User: The target is the putative Se/S carrier protein-like domain-containing protein from Bombilactobacillus mellifer.

Target sequence: MGNDFGLVVFDSTHAAIQTQTLFEQAQLKNRMLTTPGNLSAGCGLSIYFDLADLAQITRLLQQQQVTYRALYQVHKDGLHSQYQLIKNEVRG

Starting antibody Fv: VH: EVQLVESGGGLVQPGGSLRLSCAASGFTSSSYYAHWVRQAPGKGLEWVGALFTSDAIFYNSNLKSRFTISRDTSKNTVYLQMNSLRAEDTAVYYCARHTFTPLGIYSDYWGQGTLVTVSS VL: DIQMTQSPSSLSASVGDRVTITCRASESVSSYVSWYQQKPGKAPKLLIYNANKLQSGVPSRFSGSGSGTDFTLTISSLQPEDFATYYCKQDYSALGTFGQGTKVEIK

Reply: All structures and outcomes here are computed predictions, with no experimental confirmation.

User: With heavy (H:) and light (L:) chains each numbered sequentially, would a variant with H:leucine 103 to glutamate and L:valine 29 to isoleucine outcompete the starting template?

Reply: Yes, it is predicted to, and it becomes the template. H:Glu103 in CDR-H3 only grazes target His14, as leucine does, and neither residue at L:29 holds a lasting target contact. L:Ser93 loses its backbone hydrogen bond to target Thr13, so the contacts don't explain the gain.

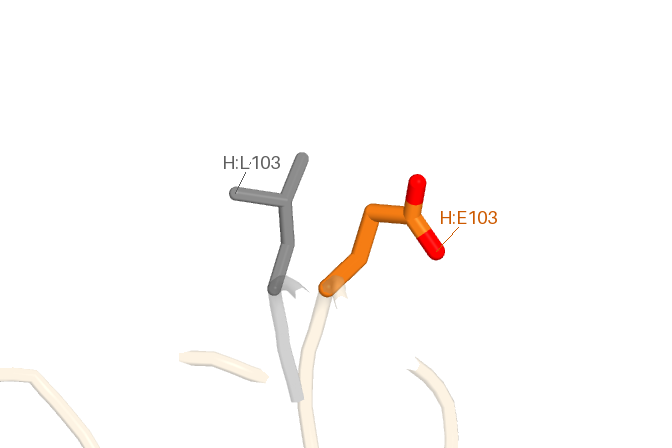
H:leucine 103 to glutamate, with the old side chain gray and the new orange; target residues, blue in close-ups, are too distant to appear. In every panel, a dashed line is a polar contact in that particular model; the text follows the consensus of the predictions, so the two can differ.

User: What are H:aspartate 55 to asparagine, H:threonine 101 to isoleucine and L:aspartate 91 to serine likely to do to binding?

Reply: Greatly diminish it, the prediction says. In the template, H:Asp55 forms a salt bridge with target Arg31, the H:Thr101 backbone bonds to target His14, and L:Asp91 skims target Thr13. Neutralizing the salt bridge may hurt, but the variant cannot be placed reliably, and no substitution is isolated.

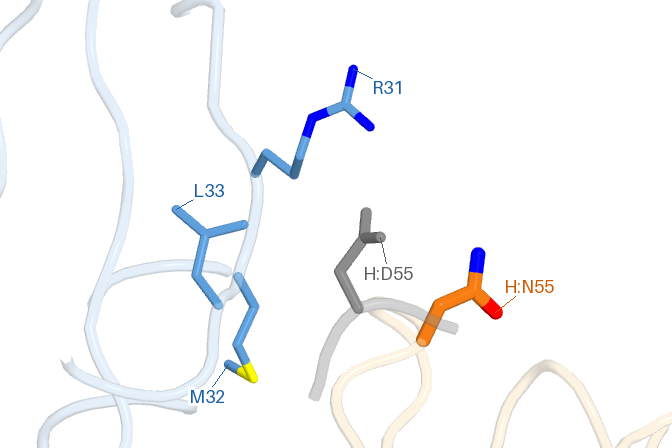
H:aspartate 55 to asparagine, overlaid on the template's pose beside target Arg31, Met32 and Leu33.

User: Is H:phenylalanine 100 to leucine, with L:serine 93 to asparagine, bad news for binding?

Reply: Yes, predicted binding falls. H:Phe100 lies against the target helix at His14, Ile17 and Gln18; leucine misses Gln18. L:Asn93 gains a backbone hydrogen bond to target Thr13, but H:Thr101 and H:Pro102 lose theirs to target His14, and H:Ile105 leaves Thr13. CDR-H3 may sit less snugly.

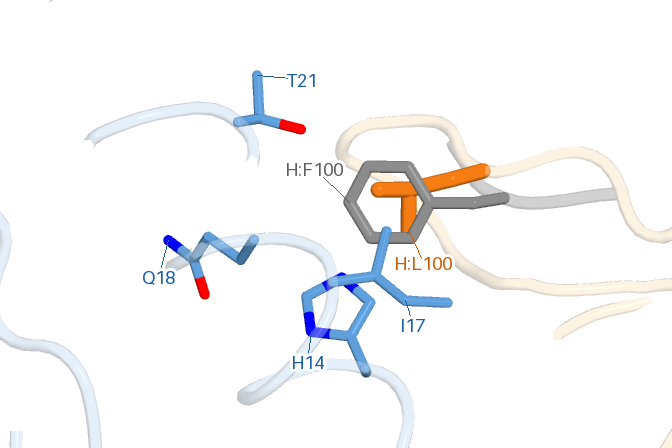
H:phenylalanine 100 to leucine, with target His14, Ile17, Gln18 and Thr21.

User: Would the H:isoleucine 57 to lysine variant outcompete the template?

Reply: No, it is predicted to lose badly. H:Ile57 only brushes target Thr34, and the variant has no dependable pose, so contacts explain little. Perhaps the beta-branched isoleucine helps hold CDR-H2 in shape.

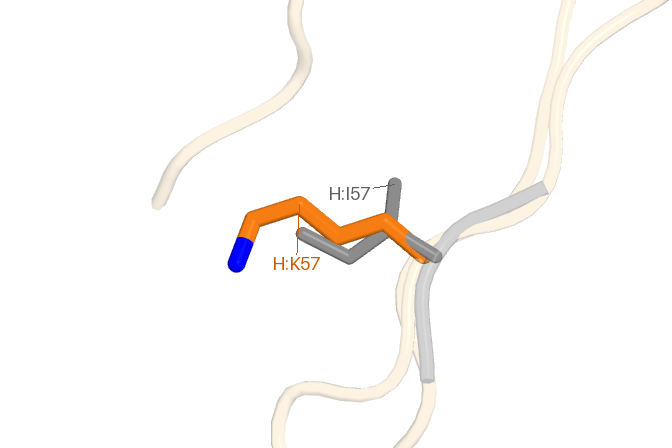
H:isoleucine 57 to lysine, overlaid on the template's pose, with no target residue near enough to draw.

User: How are H:isoleucine 105 to threonine and L:tyrosine 92 to tryptophan likely to affect binding?

Reply: They are expected to weaken it sharply. L:Trp92 keeps tyrosine's contacts with target Asp11, Ser12 and Thr13. H:Ile105 rests against target Thr13 and His14, whereas threonine retains only His14. That points toward the smaller, more polar threonine, though tryptophan may contribute.

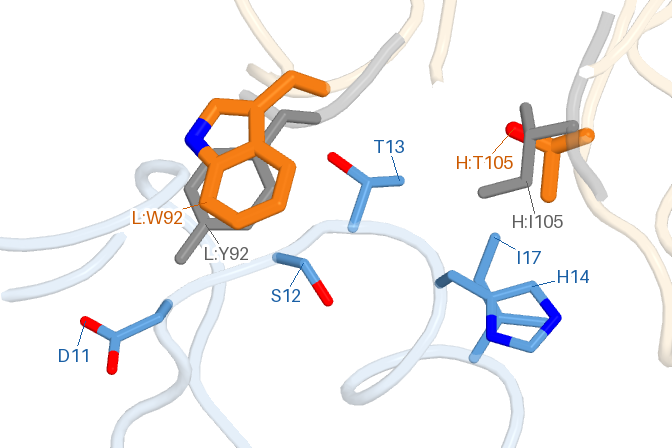
L:tyrosine 92 to tryptophan and H:isoleucine 105 to threonine, with target Asp11 through His14 and Ile17.

User: Is H:threonine 53 to serine bad news?

Reply: Neither good nor bad in the prediction, so the template stays. Both hydroxyls bond to the backbone of target Met32. Threonine's packing there disappears, as does a hydrogen bond from L:Tyr32 to target His14, apparently at little cost.

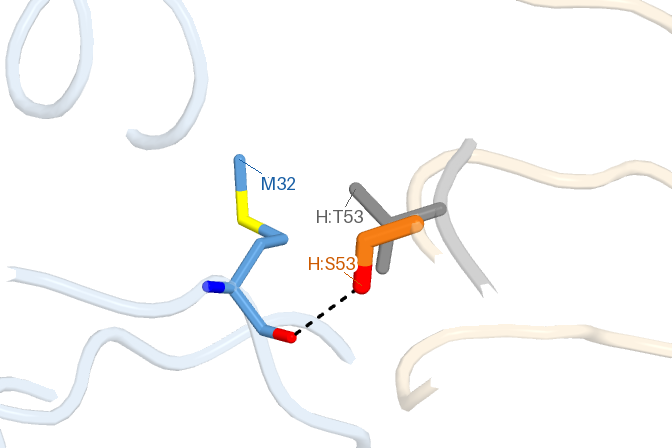
H:threonine 53 to serine, beside target Met32.

User: Would a variant with H:tyrosine 33 to alanine, H:phenylalanine 58 to tyrosine and H:isoleucine 105 to threonine beat the template?

Reply: No, it is predicted to fall far behind. In the template, H:Tyr33 covers target Ile17, H:Phe58 covers target Thr34, Gly44 and Leu45, and H:Ile105 covers target Thr13 and His14. Shrinking or adding polarity to three packing residues may be too much, but the variant's placement is too uncertain to tell.

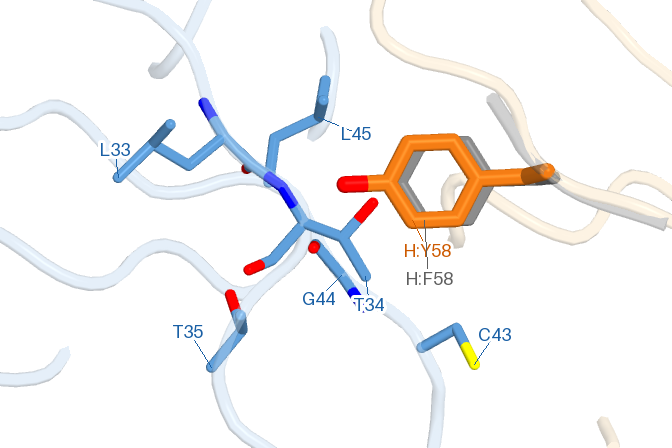
H:phenylalanine 58 to tyrosine, overlaid on the template's pose near target Thr34, Gly44 and Leu45.

User: What's H:histidine 98 to methionine likely to do to binding?

Reply: Enhance it, according to the prediction, so methionine joins the template. Neither residue touches the target consistently, leaving the gain unexplained by contacts. A flexible, nonpolar side chain might support the base of CDR-H3 better.

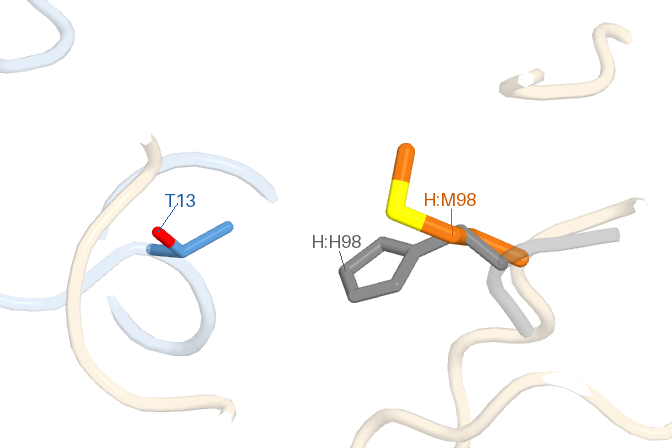
H:histidine 98 to methionine, with target Thr13.

User: Is H:phenylalanine 100 to isoleucine bad news for binding?

Reply: Yes, very bad news for predicted binding. Phenylalanine spans target His14, Ile17 and Gln18, while isoleucine reaches only Ile17. H:Pro102 also loses its bond to target His14, and H:Thr53 its packing against target Met32. A broad ring seems to fit this helix face better than a short, branched side chain.

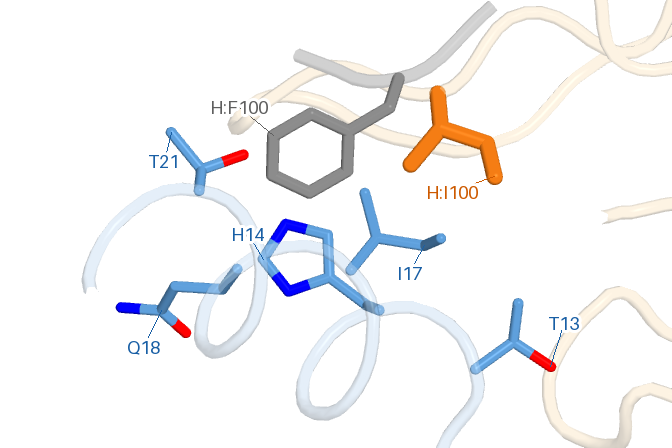
H:phenylalanine 100 to isoleucine, near target His14, Ile17 and Gln18.

User: Would L:tyrosine 32 to asparagine with L:tyrosine 92 to isoleucine outcompete the template?

Reply: Plausibly not; they are evenly matched as modelled, and the template stays. L:Asn32 gives up tyrosine's contact with target His14. L:Ile92 loses target Asp11 but keeps Ser12 and the backbone bonds to Thr13, which may matter more than either ring.

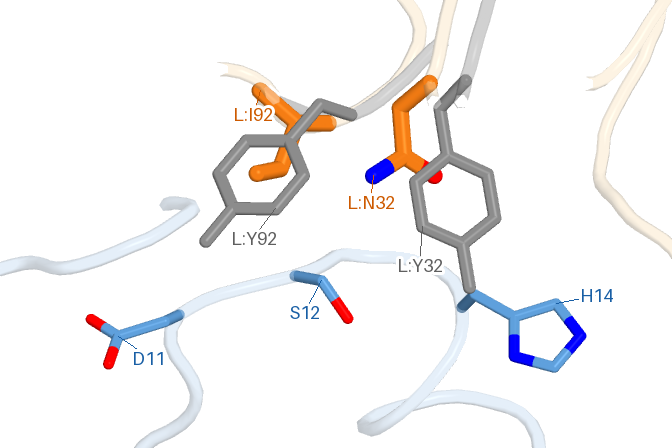
L:tyrosine 92 to isoleucine and L:tyrosine 32 to asparagine, with target Asp11, Ser12 and His14.

User: What are H:phenylalanine 100 to leucine and H:isoleucine 105 to valine likely to do?

Reply: Diminish predicted binding greatly. H:Leu100 keeps target Ile17 but drops His14 and Gln18, and H:Val105 keeps target His14 but drops Thr13. Thinner coverage of the helix apparently outweighs two gains: a hydrogen bond from H:Tyr33 to target Gln20, and H:Phe52 packing against target Met32.

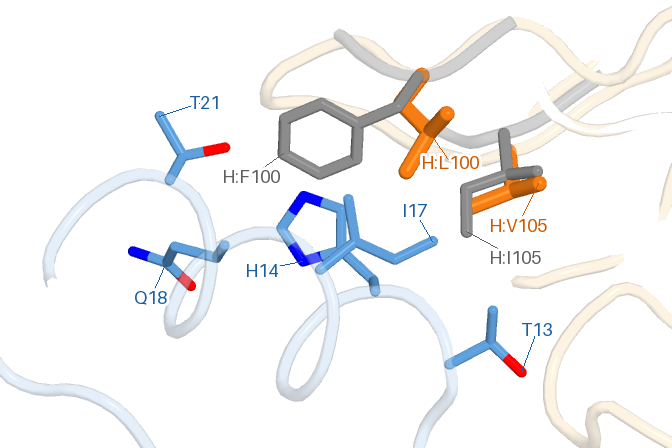
H:phenylalanine 100 to leucine and H:isoleucine 105 to valine, near target Thr13, His14, Ile17 and Gln18.

User: Is H:proline 102 to arginine bad news?

Reply: No, it is predicted to be about neutral, and proline stays. Both residues bond to target His14 through the backbone, which may be why such different side chains serve equally.

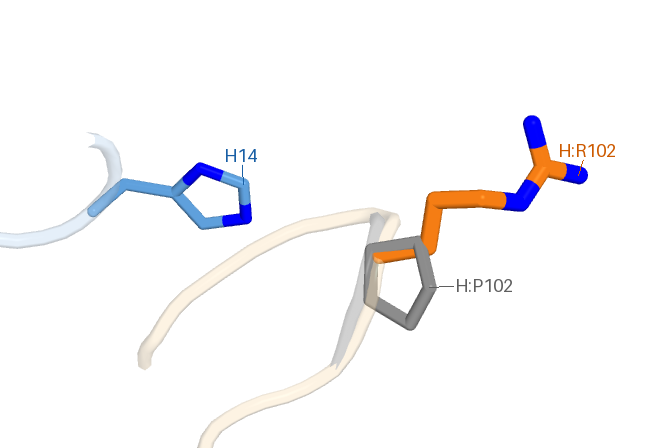
H:proline 102 to arginine, beside target His14.

User: Would a variant with H:aspartate 55 to glutamate, H:phenylalanine 58 to isoleucine and H:phenylalanine 100 to tyrosine outcompete the template?

Reply: Yes, it is expected to, and all three enter the template. H:Glu55 preserves the salt bridge with target Arg31, and both it and H:Ile57 gain backbone hydrogen bonds to target Thr34. H:Ile58 loses target Cys43 but retains Thr34, Gly44 and Leu45. H:Tyr100 loses target Gln18 but keeps a ring against His14 and Ile17. Closer pairing with the target strand may explain the gain, though no single substitution can take credit.

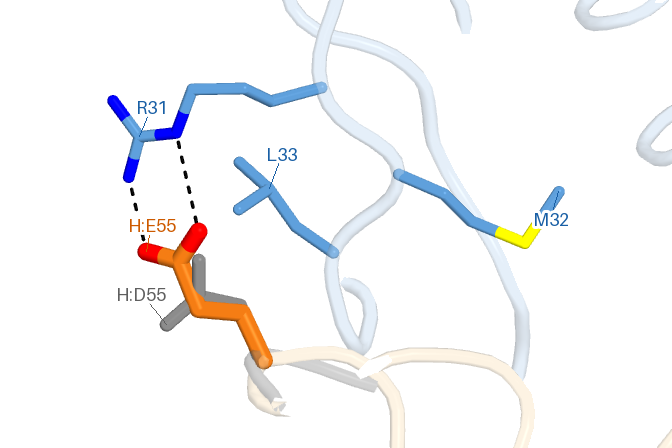
H:aspartate 55 to glutamate, with target Arg31, Met32 and Leu33.

User: What are H:isoleucine 58 to asparagine, H:isoleucine 105 to threonine and L:alanine 94 to valine likely to do?

Reply: Reduce modelled binding. H:Asn58 trades isoleucine's packing for a hydrogen bond to the target Gly44 backbone, and H:Thr105 merely skims the helix. L:Val94 adds contact with target Gly44, while H:Phe52 replaces H:Thr53 in packing against target Met32. These additions seem not to repay the lost nonpolar contact.

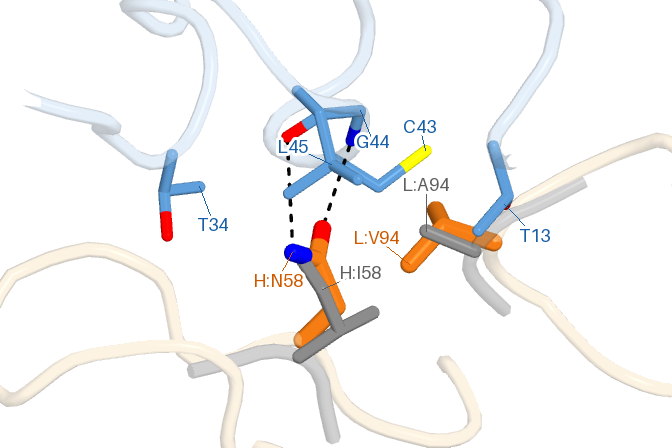
H:isoleucine 58 to asparagine and L:alanine 94 to valine, near target Thr13, Thr34, Gly44 and Leu45.

User: Are H:threonine 101 to asparagine, L:serine 93 to asparagine and L:alanine 94 to asparagine bad news?

Reply: Yes, binding is predicted to weaken. All three keep their backbone bonds, H:Asn101 to target His14 and the others to target Thr13, and L:Asn94 adds a side-chain bond to Thr13. However, L:Tyr92 loses a backbone bond to that residue, and H:Ile58 leaves target Gly44. The larger amides may crowd their neighbors.

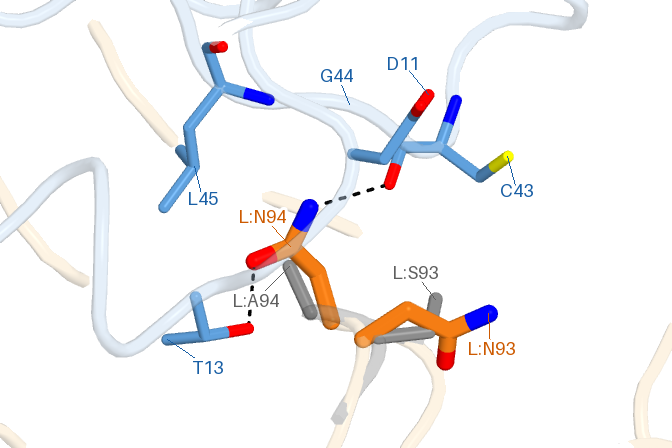
L:alanine 94 to asparagine and L:serine 93 to asparagine, near target Thr13, Cys43, Gly44 and Leu45.

User: Which design is best overall?

Reply: The template carrying H:Glu55, H:Ile58, H:Met98, H:Tyr100, H:Glu103 and L:Ile29, which is predicted to bind far better than the start.

Its sequence: VH: EVQLVESGGGLVQPGGSLRLSCAASGFTSSSYYAHWVRQAPGKGLEWVGALFTSEAIIYNSNLKSRFTISRDTSKNTVYLQMNSLRAEDTAVYYCARMTYTPEGIYSDYWGQGTLVTVSS VL: DIQMTQSPSSLSASVGDRVTITCRASESISSYVSWYQQKPGKAPKLLIYNANKLQSGVPSRFSGSGSGTDFTLTISSLQPEDFATYYCKQDYSALGTFGQGTKVEIK

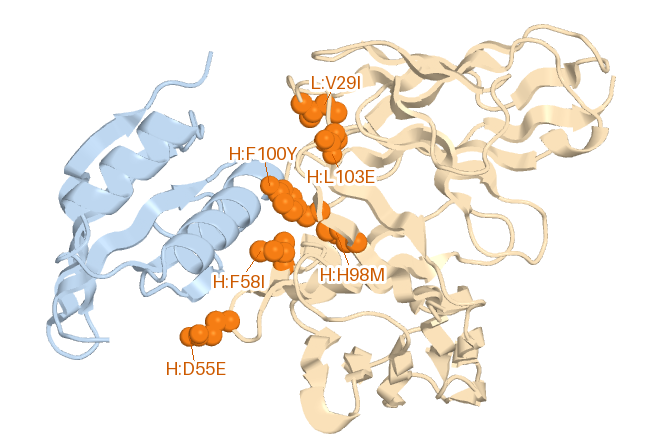
The final complex, with the target pale blue, the binder pale orange and side chains that differ from the start as orange spheres.

User: What does this target want from a binder?

Reply: Against the target helix at Thr13, His14 and Ile17, the predictions favor an aromatic ring at H:100 and isoleucine at H:105, although H:105 only ever changes alongside other positions. Along the target strand from Arg31 to Thr34, they favor a hydroxyl at H:53, an acid at H:55, isoleucine over lysine at H:57, and a nonpolar H:58 that also reaches target Leu45. Away from direct contact, they prefer methionine to histidine at H:98.

Backbone bonds tie H:101 and H:102 to target His14, and L:92 through L:94 to target Thr13. Side chains look negotiable at H:102 and L:92, while small alanine looks safest at L:94. The predictions disfavor variants that shrink the helix-facing side chains, remove the acid, or trade nonpolar packing for a side-chain hydrogen bond.